Designing a minibinder against a DUF4468 domain-containing protein

The target is a DUF4468 domain-containing protein from Ekhidna, or possibly one domain of it: MLLFSLNLVFAQKTYNTEIKSARLNLEGKSLSGYSTQFDFDREDVRKGWWEYAREFGSPLNMKTYYKITIPSETTDGNVDLEIFTQTTEIKGGSSFFLGVANKKYDEQAKSMILDFKKNIYIDYYIELITFRIDKSDDLGKQYRDEELERKRAEILKQINQLEEEVEWLKNKIKTIEKSN

The starting minibinder has 93 residues: MSFEEIFKEKAEQAIEQLQQIVDDVDDDDDDDDDLESLVSEIRKVFKDFRRFLVKQVSQLGPQGLKQLLKYSKKIREYLYSVLLQVIDIFMNN

Here is the predicted structure of the unmutated complex.
């Protein structure tokens, strides 16, 4: 029971779609962009962003911010797209900023933040599901080996609780995927 | 070849890889398969698919980012649909 309750405490992260207009100082110049908050640590979001961004661009660590270059391979006026991001610590988690200098990309910038945020939260819920299914399988083996009927009933109760939590987590993922 | 044709061809390859992963789970008498390993394999297929699309999209110029995000959303939706199906298989065993 206590170990189960401790695992539930770790499942307290909450997804939302809140994005706010923001500005970032880049070496003396102000860049307009957007920010959102995560209830994940700064390092988790920063590493997650690096992995996300390298799938479509070339991230560079600029010491206090990241610059992501998306190459253009067209022969007609090739202008690489540059995205600037910063992850900062706040109470209870982190704040993530994303800006593109060209305002024509504002809708794409917002869409990218939401896509990145969905990836972070859904991946988290899948890890929680995987852990619970693995634990349920382990308890199933203990149940088959246990001879005391009271202990068998306790194990079965734990298995049923884990399966209920898996269903709840699956519904969280479905809700996040349907959100815009 | 148009981008839509390239996308469909690569998506069919990814679907075949995913179907093989799911078939191996259903046909495997060995109970060593764990969900975490299967999740990792499925994520790798979609990661490779995304990287392929990024290379194709970068050739579209300024409209490429819009197309990248459109197909990235579709890939994510399909990925999680597949992962939820695999989770359901494990819960029913």
């Amino acid at each position: 029971m206590l170990l189960f309750s401790l695992n539930l405490v770790f499942a307290q992260k909450t997804y939302n779609t809140e994005i706010k207009s923001a500005r970032l100082n880049l070496e003396g110049k102000s860049l307009s962009g957007y920010s959102t908050q995560f209830d994940f640590d700064r390092e988790d979001v920063r590493k997650g962003w690096w992995e996300y961004a390298r799938e479509f661009g070339s991230p560079l660590n600029m010491k206090t911010y990241y610059k992501i270059t998306i190459p253009s391979e067209t022969t007609d006026g090739n202008v690489d797209l540059e995205i600037f991001t910063q992850t900062t610590e706040i109470k209870g988690g982190s704040s993530f900023f994303l800006g593109v200098a060209n305002k024509k990309y504002d809708e794409q910038a917002k869409s990218m933040i939401l896509d990145f945020k969905k990836n972070i939260y859904i991946d988290y819920y899948i890890e929680l599901i995987t852990f619970r299914i693995d634990k349920s399988d382990d308890l199933g083996k203990q149940y088959r080996d246990e001879e005391l009927e009271r202990k068998r009933a306790e194990i079965l109760k734990q298995i049923n609780q884990l399966e209920e939590e898996v269903e709840w987590l699956k519904n969280k993922i479905k809700t996040i995927e349907k959100s815009n | 070849m148009s981008f839509e044709e390239i996308f469909k061809e690569k998506a069919e390859q990814a679907i075949e890889q995913l179907q093989q992963i799911v078939d191996d789970v259903d046909d495997d008498d060995d109970d060593d398969d764990d969900l975490e390993s299967l999740v990792s394999e499925i994520r790798k297929v979609f990661k490779d698919f995304r990287r392929f699309l990024v290379k194709q999209v970068s050739q579209l110029g300024p409209q490429g980012l819009k197309q990248l995000l459109k197909y990235s959303k579709k890939i994510r939706e399909y990925l999680y649909s597949v992962l939820l199906q695999v989770i359901d298989i494990f819960m029913n065993n």

The site is largely helical and mixes hydrophobic patches with charged side chains. The binder's third helix runs from target Leu81 and Tyr105, past Met112 and Ile126, to Ile133 and Lys170, while its second helix forms salt bridges with target Glu55 and Asp123. All structures and outcomes here are computed rather than measured. Each variant is made from, and compared with, the baseline, meaning the best design so far.

1. How is L69F predicted to affect the bound state? It is essentially unaltered, so the baseline stays. The larger side chain keeps target Met112 and trades Gln108 for Asp115, while binder Arg76 loses its salt bridge to target Glu177. The gains and losses may cancel.

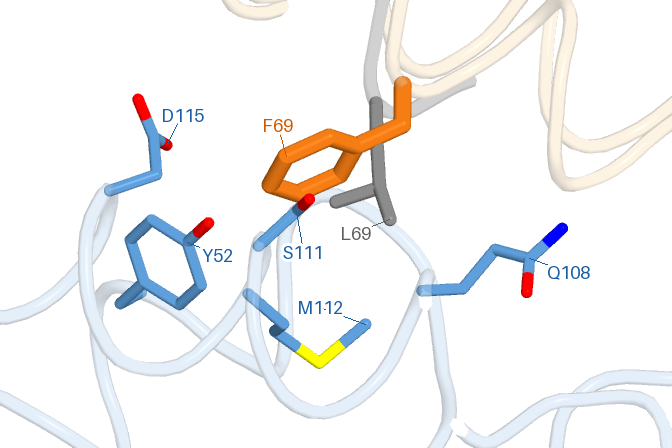
L69F, with the old side chain gray, the new one orange, and target residues including Gln108, Met112 and Asp115 blue. Each close-up shows one of several predicted models, with close polar atoms joined by dashes; the discussion ignores those that don't recur across predictions.

2. Is the M91F variant predicted to improve on the baseline? No, it is roughly equal and is set aside. Near the end of the third helix, methionine lies against target Ile133 and Val166. Phenylalanine keeps Val166 but meets Glu163 instead of Ile133, so the ring apparently finds no extra hydrophobic surface.

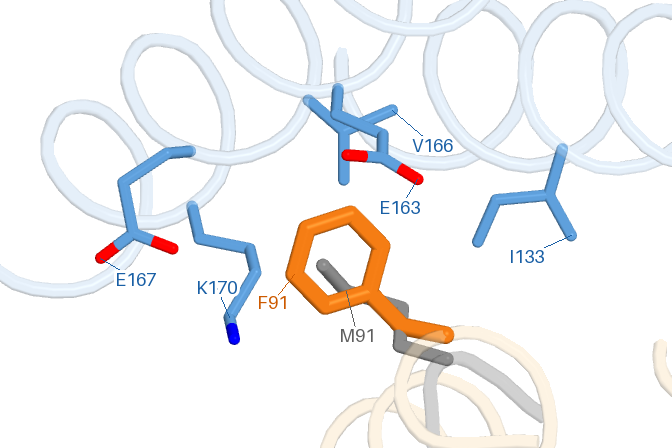
M91F beside target Ile133, Glu163 and Val166.

3. Does I87T leave the predicted affinity intact? Yes, and the baseline is unchanged. Threonine touches target Ile129 and Ile133, just as isoleucine does. Both branch at the beta carbon, which may let the smaller, more polar residue fill the same place on the third helix.

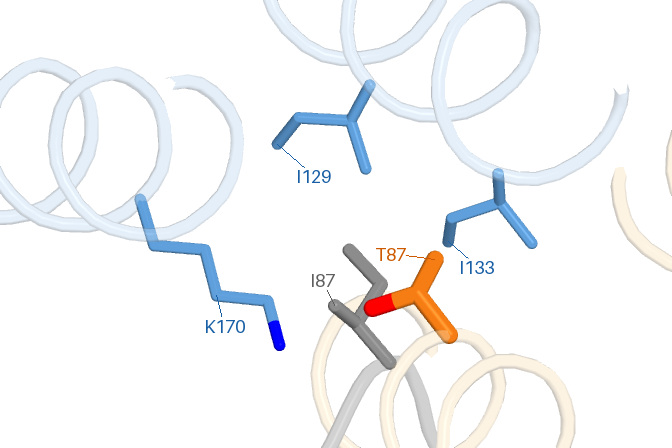
I87T beside target Ile129, Ile133 and Lys170.

4. Are V54P and D88E together expected to make a better or a worse binder? Neither; it stays comparable, and the pair is dropped. Proline in the second helix retains valine's contact with target Phe56. Glutamate in the third preserves the salt bridge to target Lys170, though near the like-charged Glu167. New contacts from binder Leu60 and Pro62 bring no evident benefit.

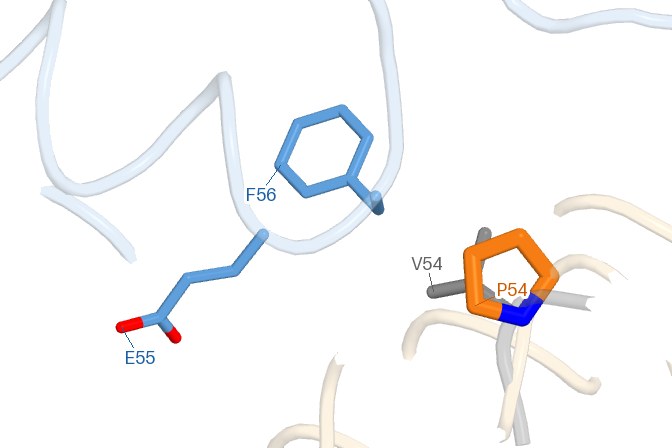
V54P beside target Glu55 and Phe56.

5. What does F90V do to the modelled bound state? It leaves it about as stable, and the baseline stands. Phenylalanine, near the binder's C-terminus, rests against target Ile133, which the shorter valine only grazes. This contact seems to contribute little.

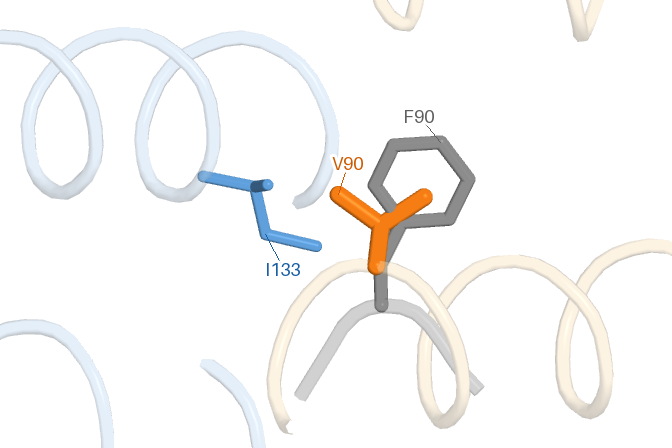
F90V beside target Ile133.

6. Is L65F a predicted improvement on the baseline? Yes, and this variant becomes the new baseline. Leucine, early in the third helix, contacts target Leu81, Tyr105 and Gln108. Phenylalanine keeps these and also reaches Ile70, Ile83 and Met112, suggesting that the ring fills a largely hydrophobic pocket more completely. Binder Arg76 also gains contact with target Asn119.

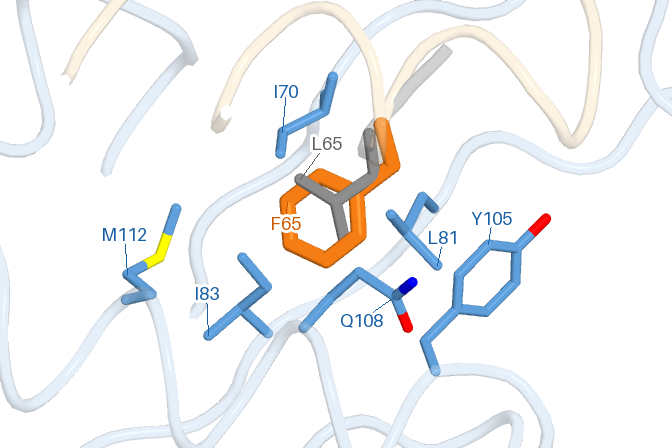
L65F among target Ile70, Leu81, Ile83, Tyr105, Gln108 and Met112.

7. Do E36R and M91L leave the predicted affinity where it is? No, it increases, and both are carried forward. In the second helix, glutamate sits near the like-charged target Asp134. Arginine instead forms salt bridges with Asp134 and Glu127 while still touching Thr130. Leucine keeps methionine's contacts with target Ile133 and Val166. The charge reversal is the likelier cause, but neither substitution is tested alone.

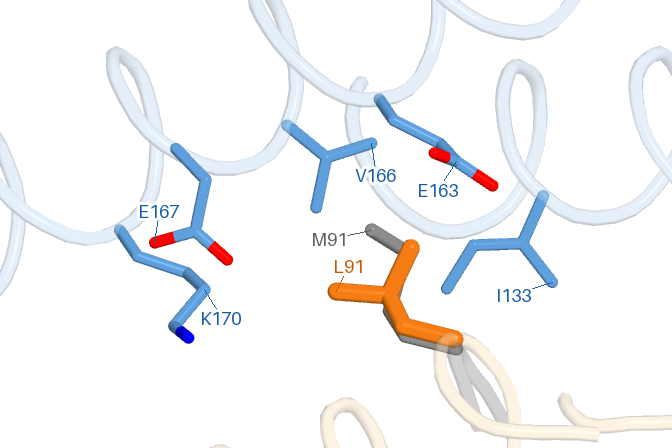
M91L beside target Ile133, Glu163 and Val166.

8. Should P62G with L91E give a better or a worse binder? Neither; predicted binding is comparable, so the baseline holds. Proline in the binder's loop touches target Thr74 and Tyr105, whereas glycine makes a backbone hydrogen bond with target Glu73. Glutamate exchanges leucine's contacts with target Ile133 and Val166 for a salt bridge to Lys170. Polar gains may offset the lost packing.

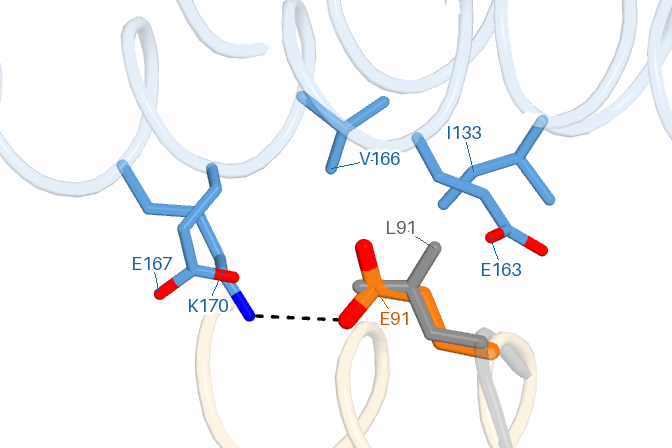
L91E beside target Ile133, Val166 and Lys170.

9. How would you characterise the impact of R51F and D88A on the bound state? It is predicted to be greatly destabilised, and both are discarded. Binder Arg51 only brushes target Glu55, and phenylalanine there makes no lasting contact. Alanine removes binder Asp88's salt bridge to target Lys170. That loss is a plausible cause, although removing a positive charge near target Glu55 could also matter.

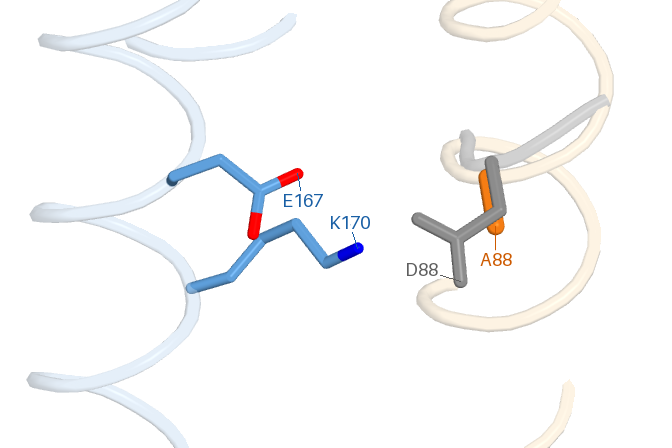
D88A beside target Glu167 and Lys170.

10. Is the variant with V54K and L69F predicted to surpass the baseline? Yes, it is an improvement and takes over as baseline. Valine by now scarcely reaches target Glu55 and Phe56, whereas lysine lies along Glu55 and hydrogen-bonds to the backbone of target Arg54 and Gly57. Phenylalanine keeps target Phe56 and Met112, exchanging Gln108 for Ser111 and Asp115. Target Thr74 also gains contact with binder Val57 and backbone hydrogen bonds with binder Gly64 and Phe65. L69F alone makes little difference in the starting design, which points toward the lysine, but the two may cooperate here.

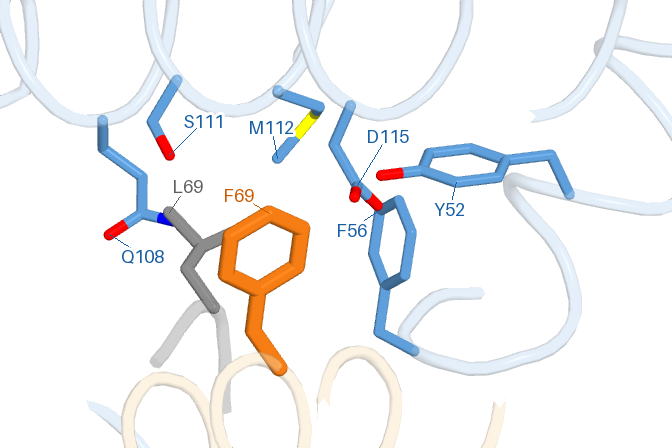
L69F among target Phe56, Ser111, Met112 and Asp115.

11. Is the computed affinity intact after P62G? Yes, and the baseline keeps its proline. Either residue merely skims the target loop from Glu73 to Asp76, so little seems to depend on this side chain. Binder Tyr80 loses a hydrogen bond to target Asn119 without apparent cost.

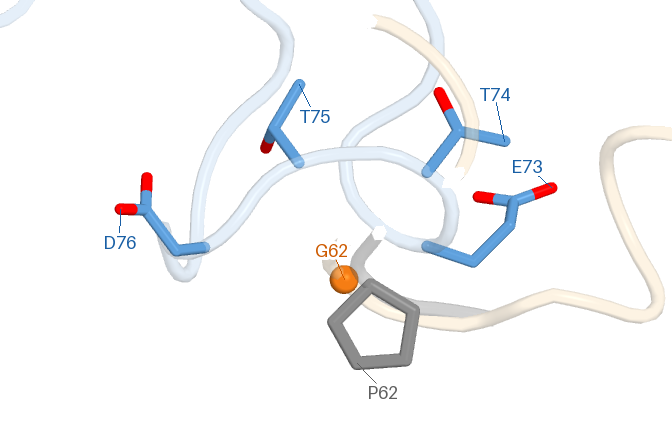
P62G beside target Glu73, Thr74, Thr75 and Asp76.

12. Do K54M and D88E make this a better or a worse binder? A far worse one, by prediction, so neither is kept. Methionine touches target Phe56 but cannot donate lysine's side-chain hydrogen bonds, and binder Val57 and Gly64 lose their contacts with target Thr74. Glutamate still pairs with target Lys170. Since D88E is tolerated alongside V54P, losing the lysine is the more likely explanation.

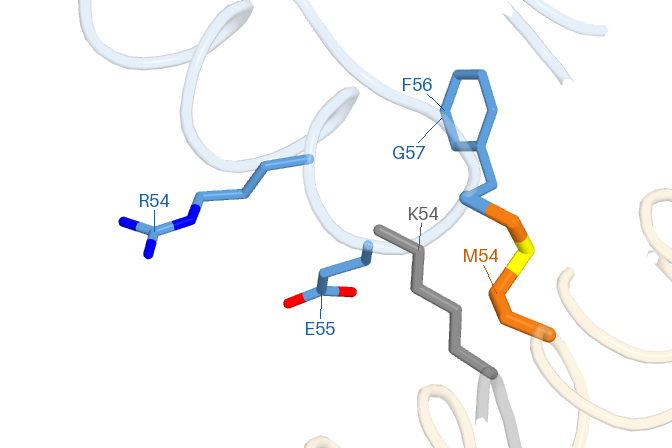
K54M beside target Arg54, Glu55, Phe56 and Gly57.

13. What is the expected effect of S58K on the bound state? It is much the same, and the baseline remains. Serine, late in the second helix, hardly meets target Thr74. Lysine reaches both Thr74 and Pro71, while binder Leu84 loses contact with target Lys170. Added contact need not mean stronger predicted binding.

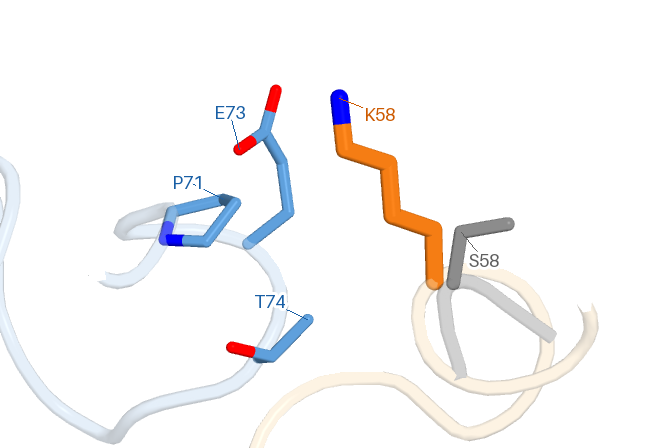
S58K beside target Pro71, Glu73 and Thr74.

14. Is S2T with F46Q predicted to improve on the baseline? No, it is a step backward and is not adopted. Neither position has a consistent target contact before or after, so the contacts do not explain the result. Replacing phenylalanine in the second helix with polar glutamine might disturb the binder's own packing.

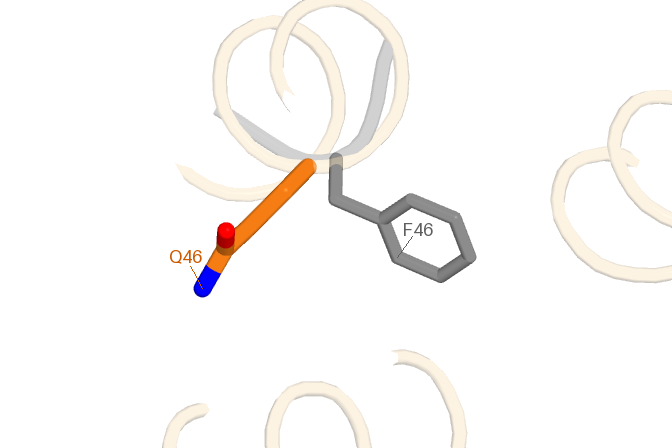
F46Q, with no target residue close enough to be drawn.

15. Do Q63N and L83I leave the modelled affinity intact? Yes, and the baseline is retained. Both substitutions are conservative changes in the third helix. Asparagine, like glutamine, only grazes target Thr74, and isoleucine preserves leucine's contact with target Ile126. Binder Lys66 and Tyr80 gain contacts with target Tyr105 and Ile126, respectively, to no clear advantage.

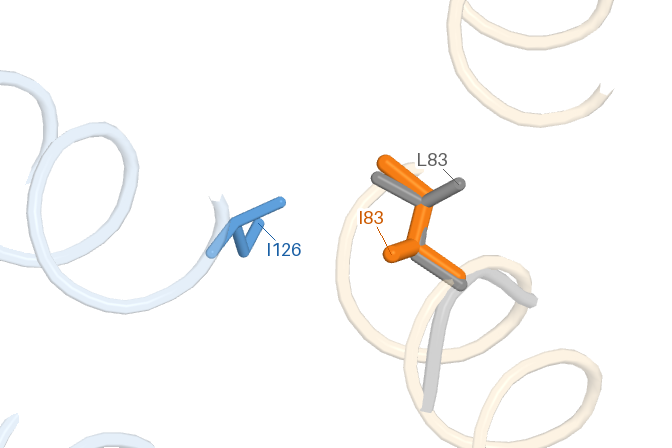
L83I beside target Ile126.

The best design overall is variant 10, which carries E36R, V54K, L65F, L69F and M91L. It is predicted to bind far better than the starting design, with a confidently modelled interface. Its sequence is: MSFEEIFKEKAEQAIEQLQQIVDDVDDDDDDDDDLRSLVSEIRKVFKDFRRFLKKQVSQLGPQGFKQLFKYSKKIREYLYSVLLQVIDIFLNN

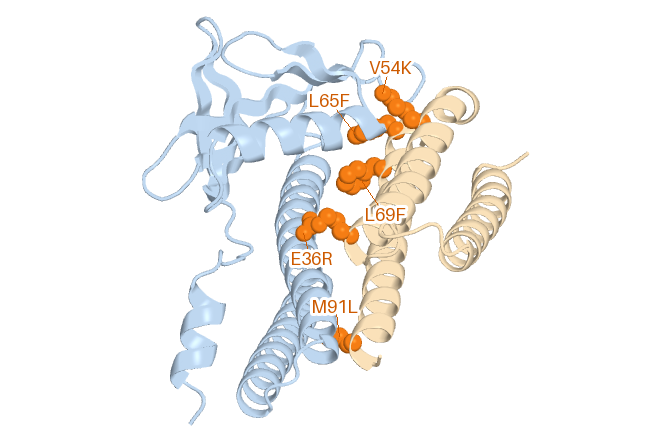
The whole final complex, with the target pale blue, the binder pale orange and the side chains that differ from the start as orange spheres.

The predictions favor an aromatic ring at binder position 65, in the pocket around target Ile70, Leu81 and Met112; this is the only gain traced to a single substitution. Paired substitutions also support arginine at binder position 36, facing target Glu127 and Asp134, and lysine at binder position 54, donating hydrogen bonds to the target backbone. An acidic side chain at binder position 88 appears to suit target Lys170.

Hydrophobic binder residues carry much of the remaining interface: Leu68 and Phe69 meet target Phe56, and binder Leu35, Leu83, Leu84 and Ile87 cover target Ile126, Ile129, Ile133 and Ile173. Binder Arg43, Arg50 and Tyr80 supply polar contacts, though their importance is untested. Binder positions 58, 62, 63, 83, 87, 90 and 91 tolerate the alternatives tried.

The predictions disfavor designs that lose binder Lys54's hydrogen bonds, the acid at position 88 or Phe46, and they suggest keeping a negative charge away from target Asp134. Each of these cautions is an inference from a variant with two substitutions.